Researcher: The target is the SecDF P1 head subdomain domain-containing protein from Leucobacter, and the binder is a nanobody. The site is chemically mixed: greasy methionine, leucine, valine and proline side chains sit among serines, asparagines, acidic residues and exposed backbone. A binder has to cover the grease without leaving polar groups unpaired. Here are the two chains, each numbered sequentially.

Target sequence: MIALGASGCAPSGSGDDSGKPLTAEVVFAAVESIGPGACADDAADMFDAPGSTSTTPQCVRIDPEMRFSTSGGRAALVAASEDADPTPKLIELRLESEDAAQLGDLTGKLVGRAAPQNQMAIIVDGEVRSMPAVMSELSDEVVNISGDRLQELYDRLTG

Starting nanobody: QVQLVESGGSLVQPGGSLRLSCAASGRINSNYIMGWFRQAPGKEREFVAAISLGNGVTNYADSAKGRFTLSRDNTKNTVYLQMNSLKPDDTAVYYCAAFHKNVLVIEVGNADYWGQGTQVTVSS

Co-folded model of the target and the binder:
Amino acid sequence: MIALGASGCAPSGSGDDSGKPLTAEVVFAAVESIGPGACADDAADMFDAPGSTSTTPQCVRIDPEMRFSTSGGRAALVAASEDADPTPKLIELRLESEDAAQLGDLTGKLVGRAAPQNQMAIIVDGEVRSMPAVMSELSDEVVNISGDRLQELYDRLTG
Amino acid sequence: QVQLVESGGSLVQPGGSLRLSCAASGRINSNYIMGWFRQAPGKEREFVAAISLGNGVTNYADSAKGRFTLSRDNTKNTVYLQMNSLKPDDTAVYYCAAFHKNVLVIEVGNADYWGQGTQVTVSS
């Protein structure tokens, strides 16, 4: 009789798992300007950026004509695969084809612009979680998000 | 197997210049962004500059703007960091890193590959 191996022990091995459905909206938006201090008013195109900045809060104005939000998709929390050192986790966000095309269109418009208009805000629950400078038009349905408090963000996206 | 091999690190006087190179294996292609990071003794590894191999778009940390220039030579699969007006605060091990372009945030935790580092010392 063959012993069943101690398989299935690698939690970082959700490779064939496409993740959990999103239960929160993710907004991707072009940054128009960034100002010091928390937003003073409730304008629909202005968002606080209190994330990992333990220093000075910021108020981010987005371009309301250069944004979209997800209508579906899935997220998985994965470990970075390489490792001489402890590696942080990543959120692997898998977009539906229509949303992926919109992200490609948005990033294609942002590539090459001067800061801060080359940045794309990633907004969840009305707060900016990240504002990376866009360096390439994205063409894949899978994008990776990293940063501080990643487990908390993942729980929020899929909870 | 991907390898990133940095070279060009040296001892240099303040105000001097240095050019770092990072040669990448052929499996690094136009879908990658190449970045330079540095780590001074007792400090966290920090972003310096990045360049998209597909389109040549660059992004620089504030500490590098105006002094450092990142460029690429796709025929040699190599990126170069030209560092001018060097200061003692630039003393660090400089690391080359590669990121697939679907990575939105270029930071230490997102790199697919790292080089072994090259030492830059700016001595007053």

Modeller: Every structure and every outcome we discuss is computed; nothing here is measured. In the starting model, binder residues Ile33, Ala50 and Asn59 lie against the target's Met135, and Asn55 hydrogen-bonds to that residue's backbone. CDR3 covers the rest, with Leu104 on the target's Met120 and Leu138.

Researcher: Start in CDR2 with Ser52Asn. Ser52 makes only glancing contact with the target's Met135 and Ser136. What does a longer, amide-bearing side chain do?

Modeller: It brings a predicted gain, and Asn52 is carried forward. The new side chain hydrogen-bonds to the backbone of Met135. Probably the extra length lets a polar group reach a partner that serine leaves alone.

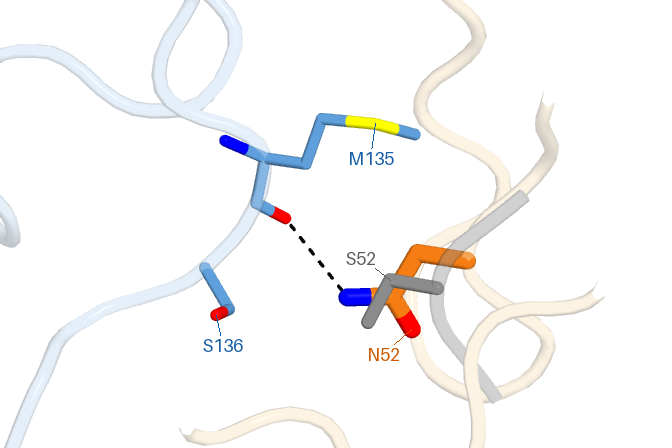
Ser52Asn, with the old side chain in gray, the new one in orange and the target's Met135 and Ser136 in blue. Dashes in these pictures mark polar contacts in a single prediction; some don't hold up in repeat predictions, and the text doesn't count them.

Researcher: Next is Ala50Asp, also in CDR2. Ala50 rests on the target's Met135.

Modeller: The calculation strongly disfavors it, so Ala50 stays. The model no longer settles on a reliable placement, so there are no new contacts to read. A negative charge facing a greasy methionine is the likely problem.

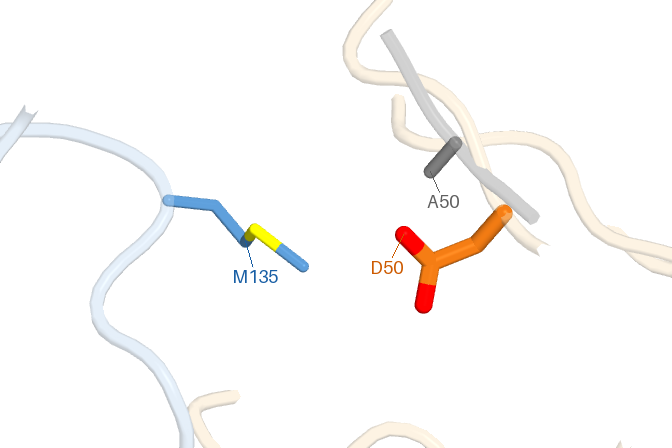
Ala50Asp beside the target's Met135.

Researcher: And Val57Thr? Val57 touches Met135 too, from the far end of CDR2.

Modeller: The prediction is essentially level, and the incumbent keeps Val57. Thr57 still rests on Met135. The two side chains are similar in size, which may be why little changes.

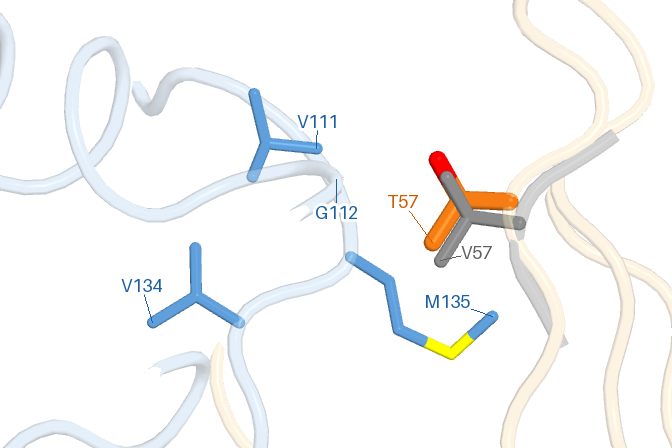
Val57Thr near the target's Val111, Val134 and Met135.

Researcher: Now a paired design: Asn59Tyr in CDR2 with Leu104Gln in CDR3. Asn59 lies against the target's Ala133 and Met135, while Leu104 covers Met120, Pro132 and Leu138.

Modeller: This is a large predicted loss, and neither substitution is kept. The model gives no trustworthy pose. Putting a polar glutamine over a greasy patch is a plausible cause, but the pair can't be separated here.

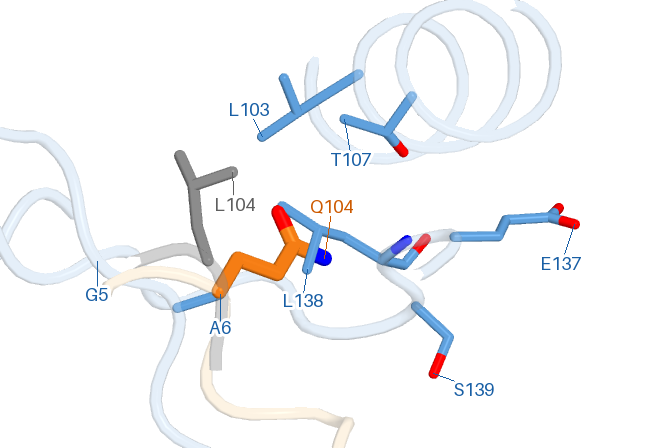
Leu104Gln laid onto the earlier design's pose, near the target's Leu103, Glu137 and Leu138.

Researcher: Another pair: Ile33Met in CDR1 and Asn110Arg in CDR3. Ile33 packs against Met135, and Asn110 hydrogen-bonds to the target's Asn144.

Modeller: The design is expected to be a weaker binder, so the incumbent stands. Met33 keeps its contact with Met135, but Arg110 finds no lasting partner and the whole pose moves. The lost hydrogen bond may contribute, though the two changes arrive together.

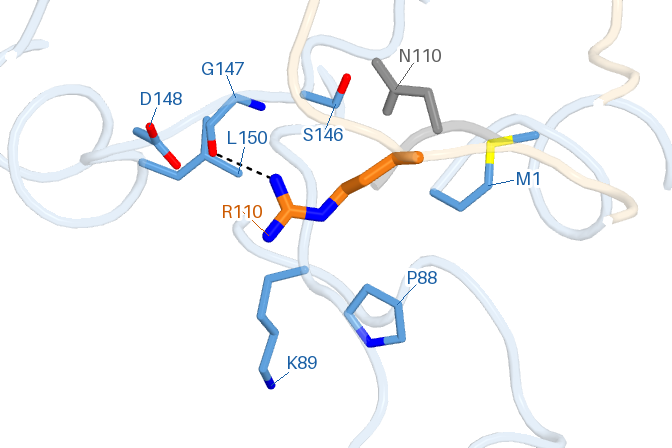
Asn110Arg, with the old binder laid onto the new pose, near the target's Lys89, Ser146 and Asp148.

Researcher: Try Asn110Tyr alone, then, replacing the same hydrogen bond to Asn144 with an aromatic ring.

Modeller: No real change is predicted, and Asn110 remains. Tyr110 covers the target's Ala80, Leu90 and Ser146, and its side chain hydrogen-bonds to the backbone of Ile145 and Ser146. Meanwhile Val57 leaves Met135, Asn102 loses a hydrogen bond to Ser139, and Leu104 loses Leu138. The likeliest reading is that gains and losses offset each other.

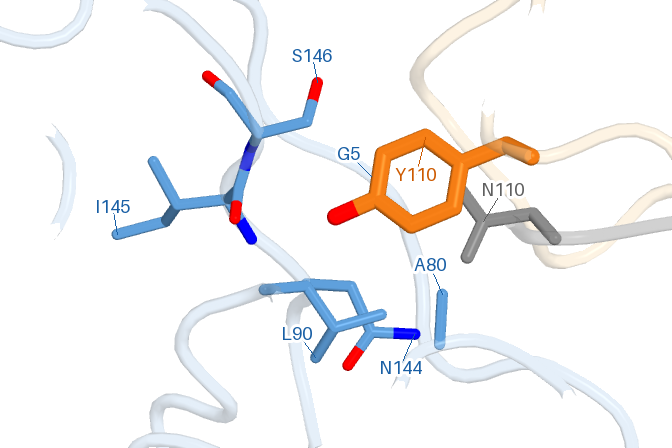
Asn110Tyr near the target's Ala80, Leu90, Asn144, Ile145 and Ser146.

Researcher: What about Leu104Tyr by itself? The leucine sits on Met120, Pro132 and Leu138.

Modeller: The calculation disfavors it, and Leu104 is retained. Tyr104 holds all of those contacts and adds the target's Val143, but the hydrogen bonds from Asn102 to Ser139 and from Asn110 to Asn144 disappear. Perhaps the bulkier ring disturbs its neighbors.

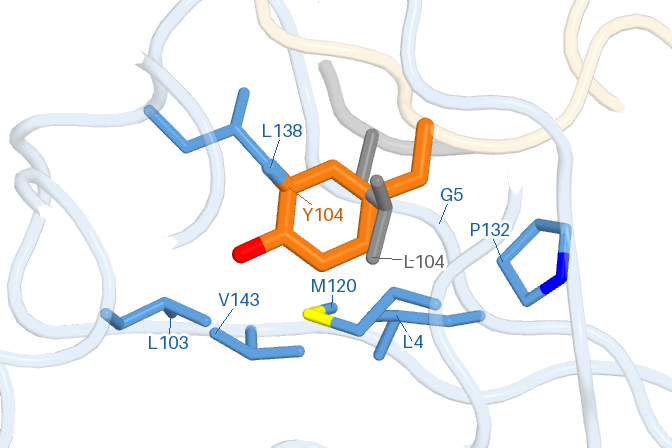
Leu104Tyr near the target's Met120, Pro132, Leu138 and Val143.

Researcher: A triple design follows: Thr58Ala, Leu104Glu and Glu107Arg. Thr58 grazes Met135, Leu104 covers the patch just described, and Glu107 hydrogen-bonds to the target's Ser146.

Modeller: It is predicted to be far weaker, and all three substitutions are dropped. Ala58 still only grazes Met135. Glu104 shifts to Pro132, Asn144 and Ile145, while Arg107 forms a salt bridge with the target's Asp148. The pose moves, and the hydrogen bonds from Asn102 to Ser139 and Asn110 to Asn144 are gone. A charge in place of leucine is a likely contributor, but no single change can be blamed.

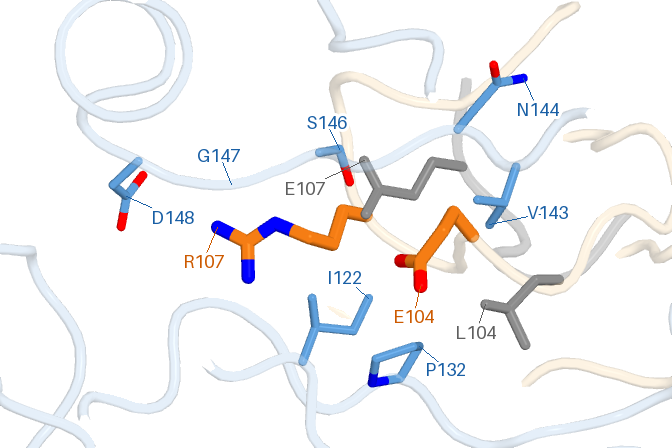
Leu104Glu and Glu107Arg near the target's Pro132, Asn144, Ser146 and Asp148.

Researcher: Back to position 52 with Asn52Asp. The asparagine hydrogen-bonds to the backbone of Met135, and aspartate is nearly the same size.

Modeller: Even so, the predicted loss is large, and Asn52 stays. Asp52 merely brushes Met135 and Ser136, the pose shifts, and several CDR3 hydrogen bonds go with it. Since size barely changes, the added negative charge is the probable culprit.

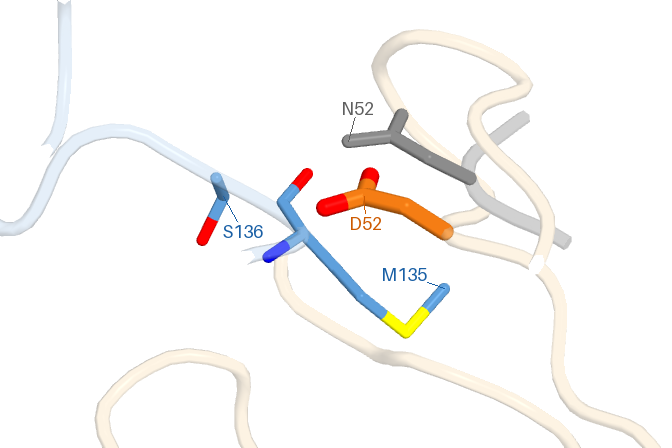
Asn52Asp near the target's Met135 and Ser136.

Researcher: Consider Ile106Tyr in CDR3. Ile106 has only slight contact with Met135.

Modeller: It comes out as a weaker predicted binder, so Ile106 is kept. Tyr106 actually packs against Met135 more fully than isoleucine does. The contacts therefore don't explain the loss.

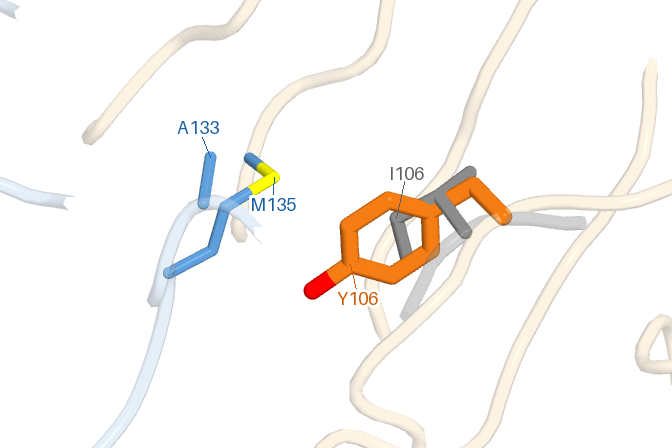
Ile106Tyr near the target's Ala133 and Met135.

Researcher: And Asn59Gly, which removes the side chain resting on Ala133 and Met135?

Modeller: That is a predicted loss, and Asn59 stays. Gly59 scarcely reaches Met135. With no side chain, it probably gives up useful contact surface.

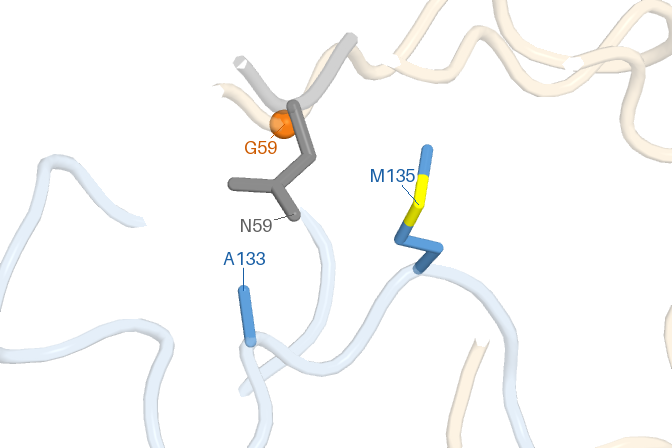
Asn59Gly near the target's Ala133 and Met135.

Researcher: Next, two CDR3 substitutions together: Val105Gln and Asp112Ala. Val105 packs on Pro132, and Asp112 has no stable contact with the target.

Modeller: The calculation favors this design, and both changes join the incumbent. Gln105 hydrogen-bonds to the target's Ser130 and to the backbone of Ser146, while also lying over Pro132 and Ile145. Ala112 packs on Glu82 and pairs with it backbone to backbone. The pose shifts, and Glu107 loses its hydrogen bond to Ser146. Glutamine's polarity seems to suit the serines, and removing Asp112's negative charge near Glu82 may help, but the shares can't be divided.

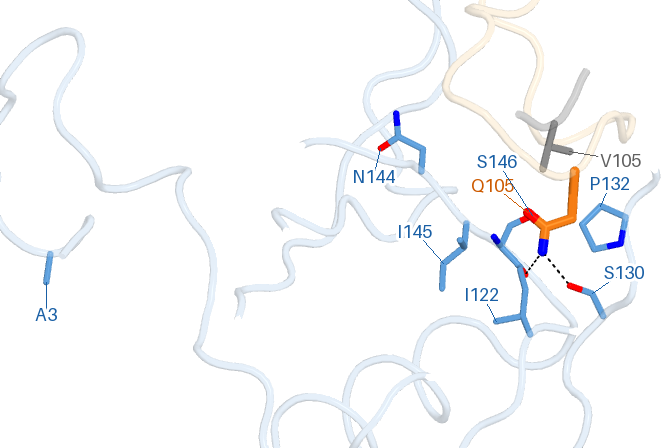
Val105Gln near the target's Ser130, Pro132, Ile145 and Ser146.

Researcher: Does a shorter amide do as well? This design has Gln105Asn, plus Val103Leu and Tyr113Phe. Gln105 makes the contacts you just gave, Val103 sits on the target's Leu90, and Tyr113 lies against Glu82 and Asp83.

Modeller: It is expected to be a weaker binder, so all three revert. Asn105 keeps its hydrogen bonds to Ser130 and the Ser146 backbone but covers less surface. Leu103 moves from Leu90 to Asn144, and Phe113 has no lasting contact. Reduced coverage is a reasonable inference, though not one that can be pinned on a single position.

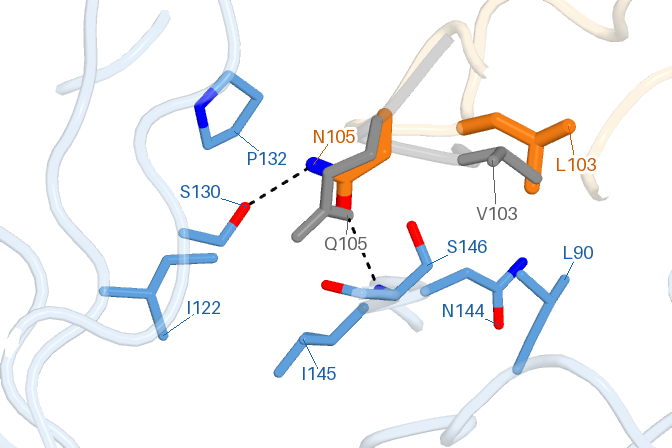
Gln105Asn and Val103Leu near the target's Leu90, Ser130, Pro132, Asn144 and Ser146.

Researcher: Another triple: Met34Ile in CDR1, with Asn102His and Gly109Thr in CDR3. Met34 doesn't stably touch the target. Asn102 hydrogen-bonds to Asp140 and to the backbone of Val142, and pairs backbone to backbone with Asn144. Gly109 skims Ala80 and Lys89.

Modeller: A predicted gain, and all three are carried forward. His102 keeps the Asp140 hydrogen bond and the Asn144 pairing, and now packs on Asp140 and Val142. Ile34 still makes no stable contact, and Thr109 only skims Lys89. Elsewhere, binder Arg27 gains a salt bridge with the target's Asp83. Histidine's larger ring may add coverage, but the gain belongs to the set.

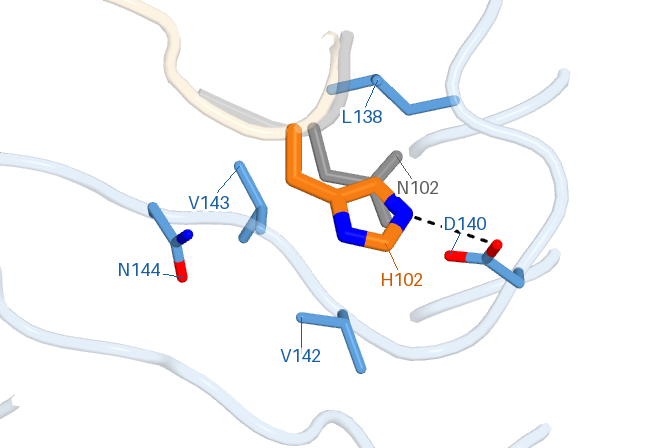
Asn102His near the target's Leu138, Asp140, Val142 and Asn144.

Researcher: Now Arg27Ser, Asn110Leu and Tyr113Phe. In the incumbent, Arg27 forms salt bridges with Glu82 and Asp83. Asn110 packs on Leu90 and hydrogen-bonds to Ser146. Tyr113 covers Ser81 and Ala84 and hydrogen-bonds to Asp83.

Modeller: The calculation disfavors the trio, and the incumbent is unchanged. Ser27 and Phe113 have no stable target contact, and Leu110 barely meets Leu90 and Ser146. His102 also loses its hydrogen bond to Asp140. Losing polar and charged partners for the target's acidic residues is a likely factor, shared among the three.

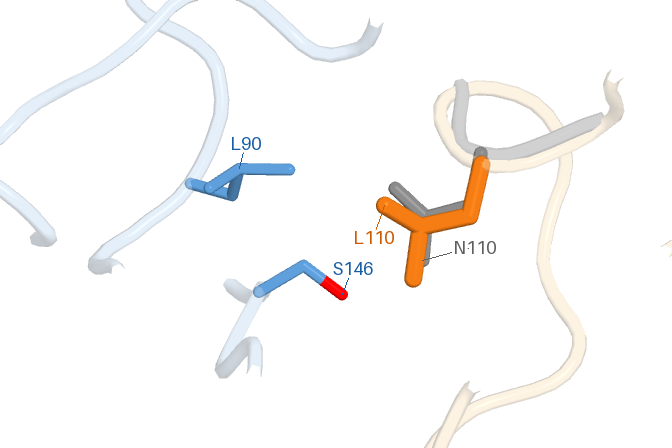
Asn110Leu, with the old binder laid onto the new pose, near the target's Leu90 and Ser146.

Researcher: Which design finishes on top, and how does it differ from the start?

Modeller: The incumbent does, with Met34Ile, Ser52Asn, Asn102His, Val105Gln, Gly109Thr and Asp112Ala. It is predicted to be a far stronger binder than the starting nanobody, though whether it really binds is unknown.

Final nanobody: QVQLVESGGSLVQPGGSLRLSCAASGRINSNYIIGWFRQAPGKEREFVAAINLGNGVTNYADSAKGRFTLSRDNTKNTVYLQMNSLKPDDTAVYYCAAFHKHVLQIEVTNAAYWGQGTQVTVSS

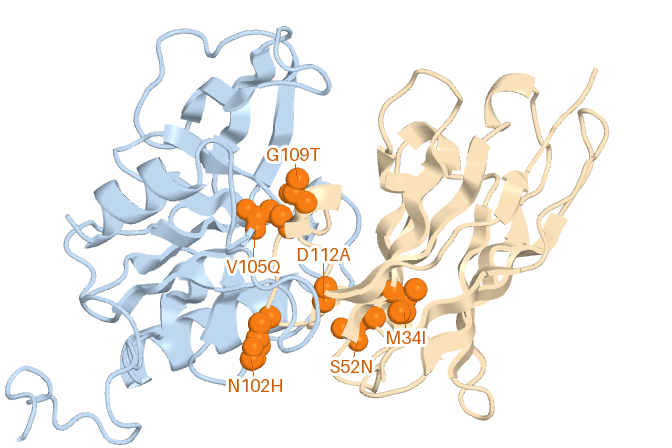
The whole final complex, with the target in pale blue, the binder in pale orange and the side chains that differ from the start as orange spheres.

Researcher: So what does this target want from a binder?

Modeller: Around Met135, the predictions favor small or greasy, uncharged side chains: Ala50, Ile33, and valine or threonine at 57. Asn59 should keep its modest side chain, since glycine loses ground. Position 52 wants asparagine, which reaches the Met135 backbone; serine falls short and aspartate does much worse.

In CDR3, Leu104 is the greasy anchor over Met120, Pro132 and Leu138. Tyrosine alone weakens the prediction, and the designs carrying glutamine or glutamate there fare far worse, though alongside other changes. Near Ser130 and Ser146, a long, neutral, polar side chain such as Gln105 looks suitable, and His102 suits Asp140 and Val142; both arrived with companions, so their individual value is unproven. Position 110 accepts asparagine or tyrosine, while arginine and leucine appear only in weaker combinations.

Toward the acidic Glu82 and Asp83, Arg27 and Tyr113 offer matching charge and polarity, and both are worth keeping, though neither is tested alone. Above all, avoid negative charge against Met135, and don't assume that more contact means stronger predicted binding: Ile106Tyr gains contact and still loses.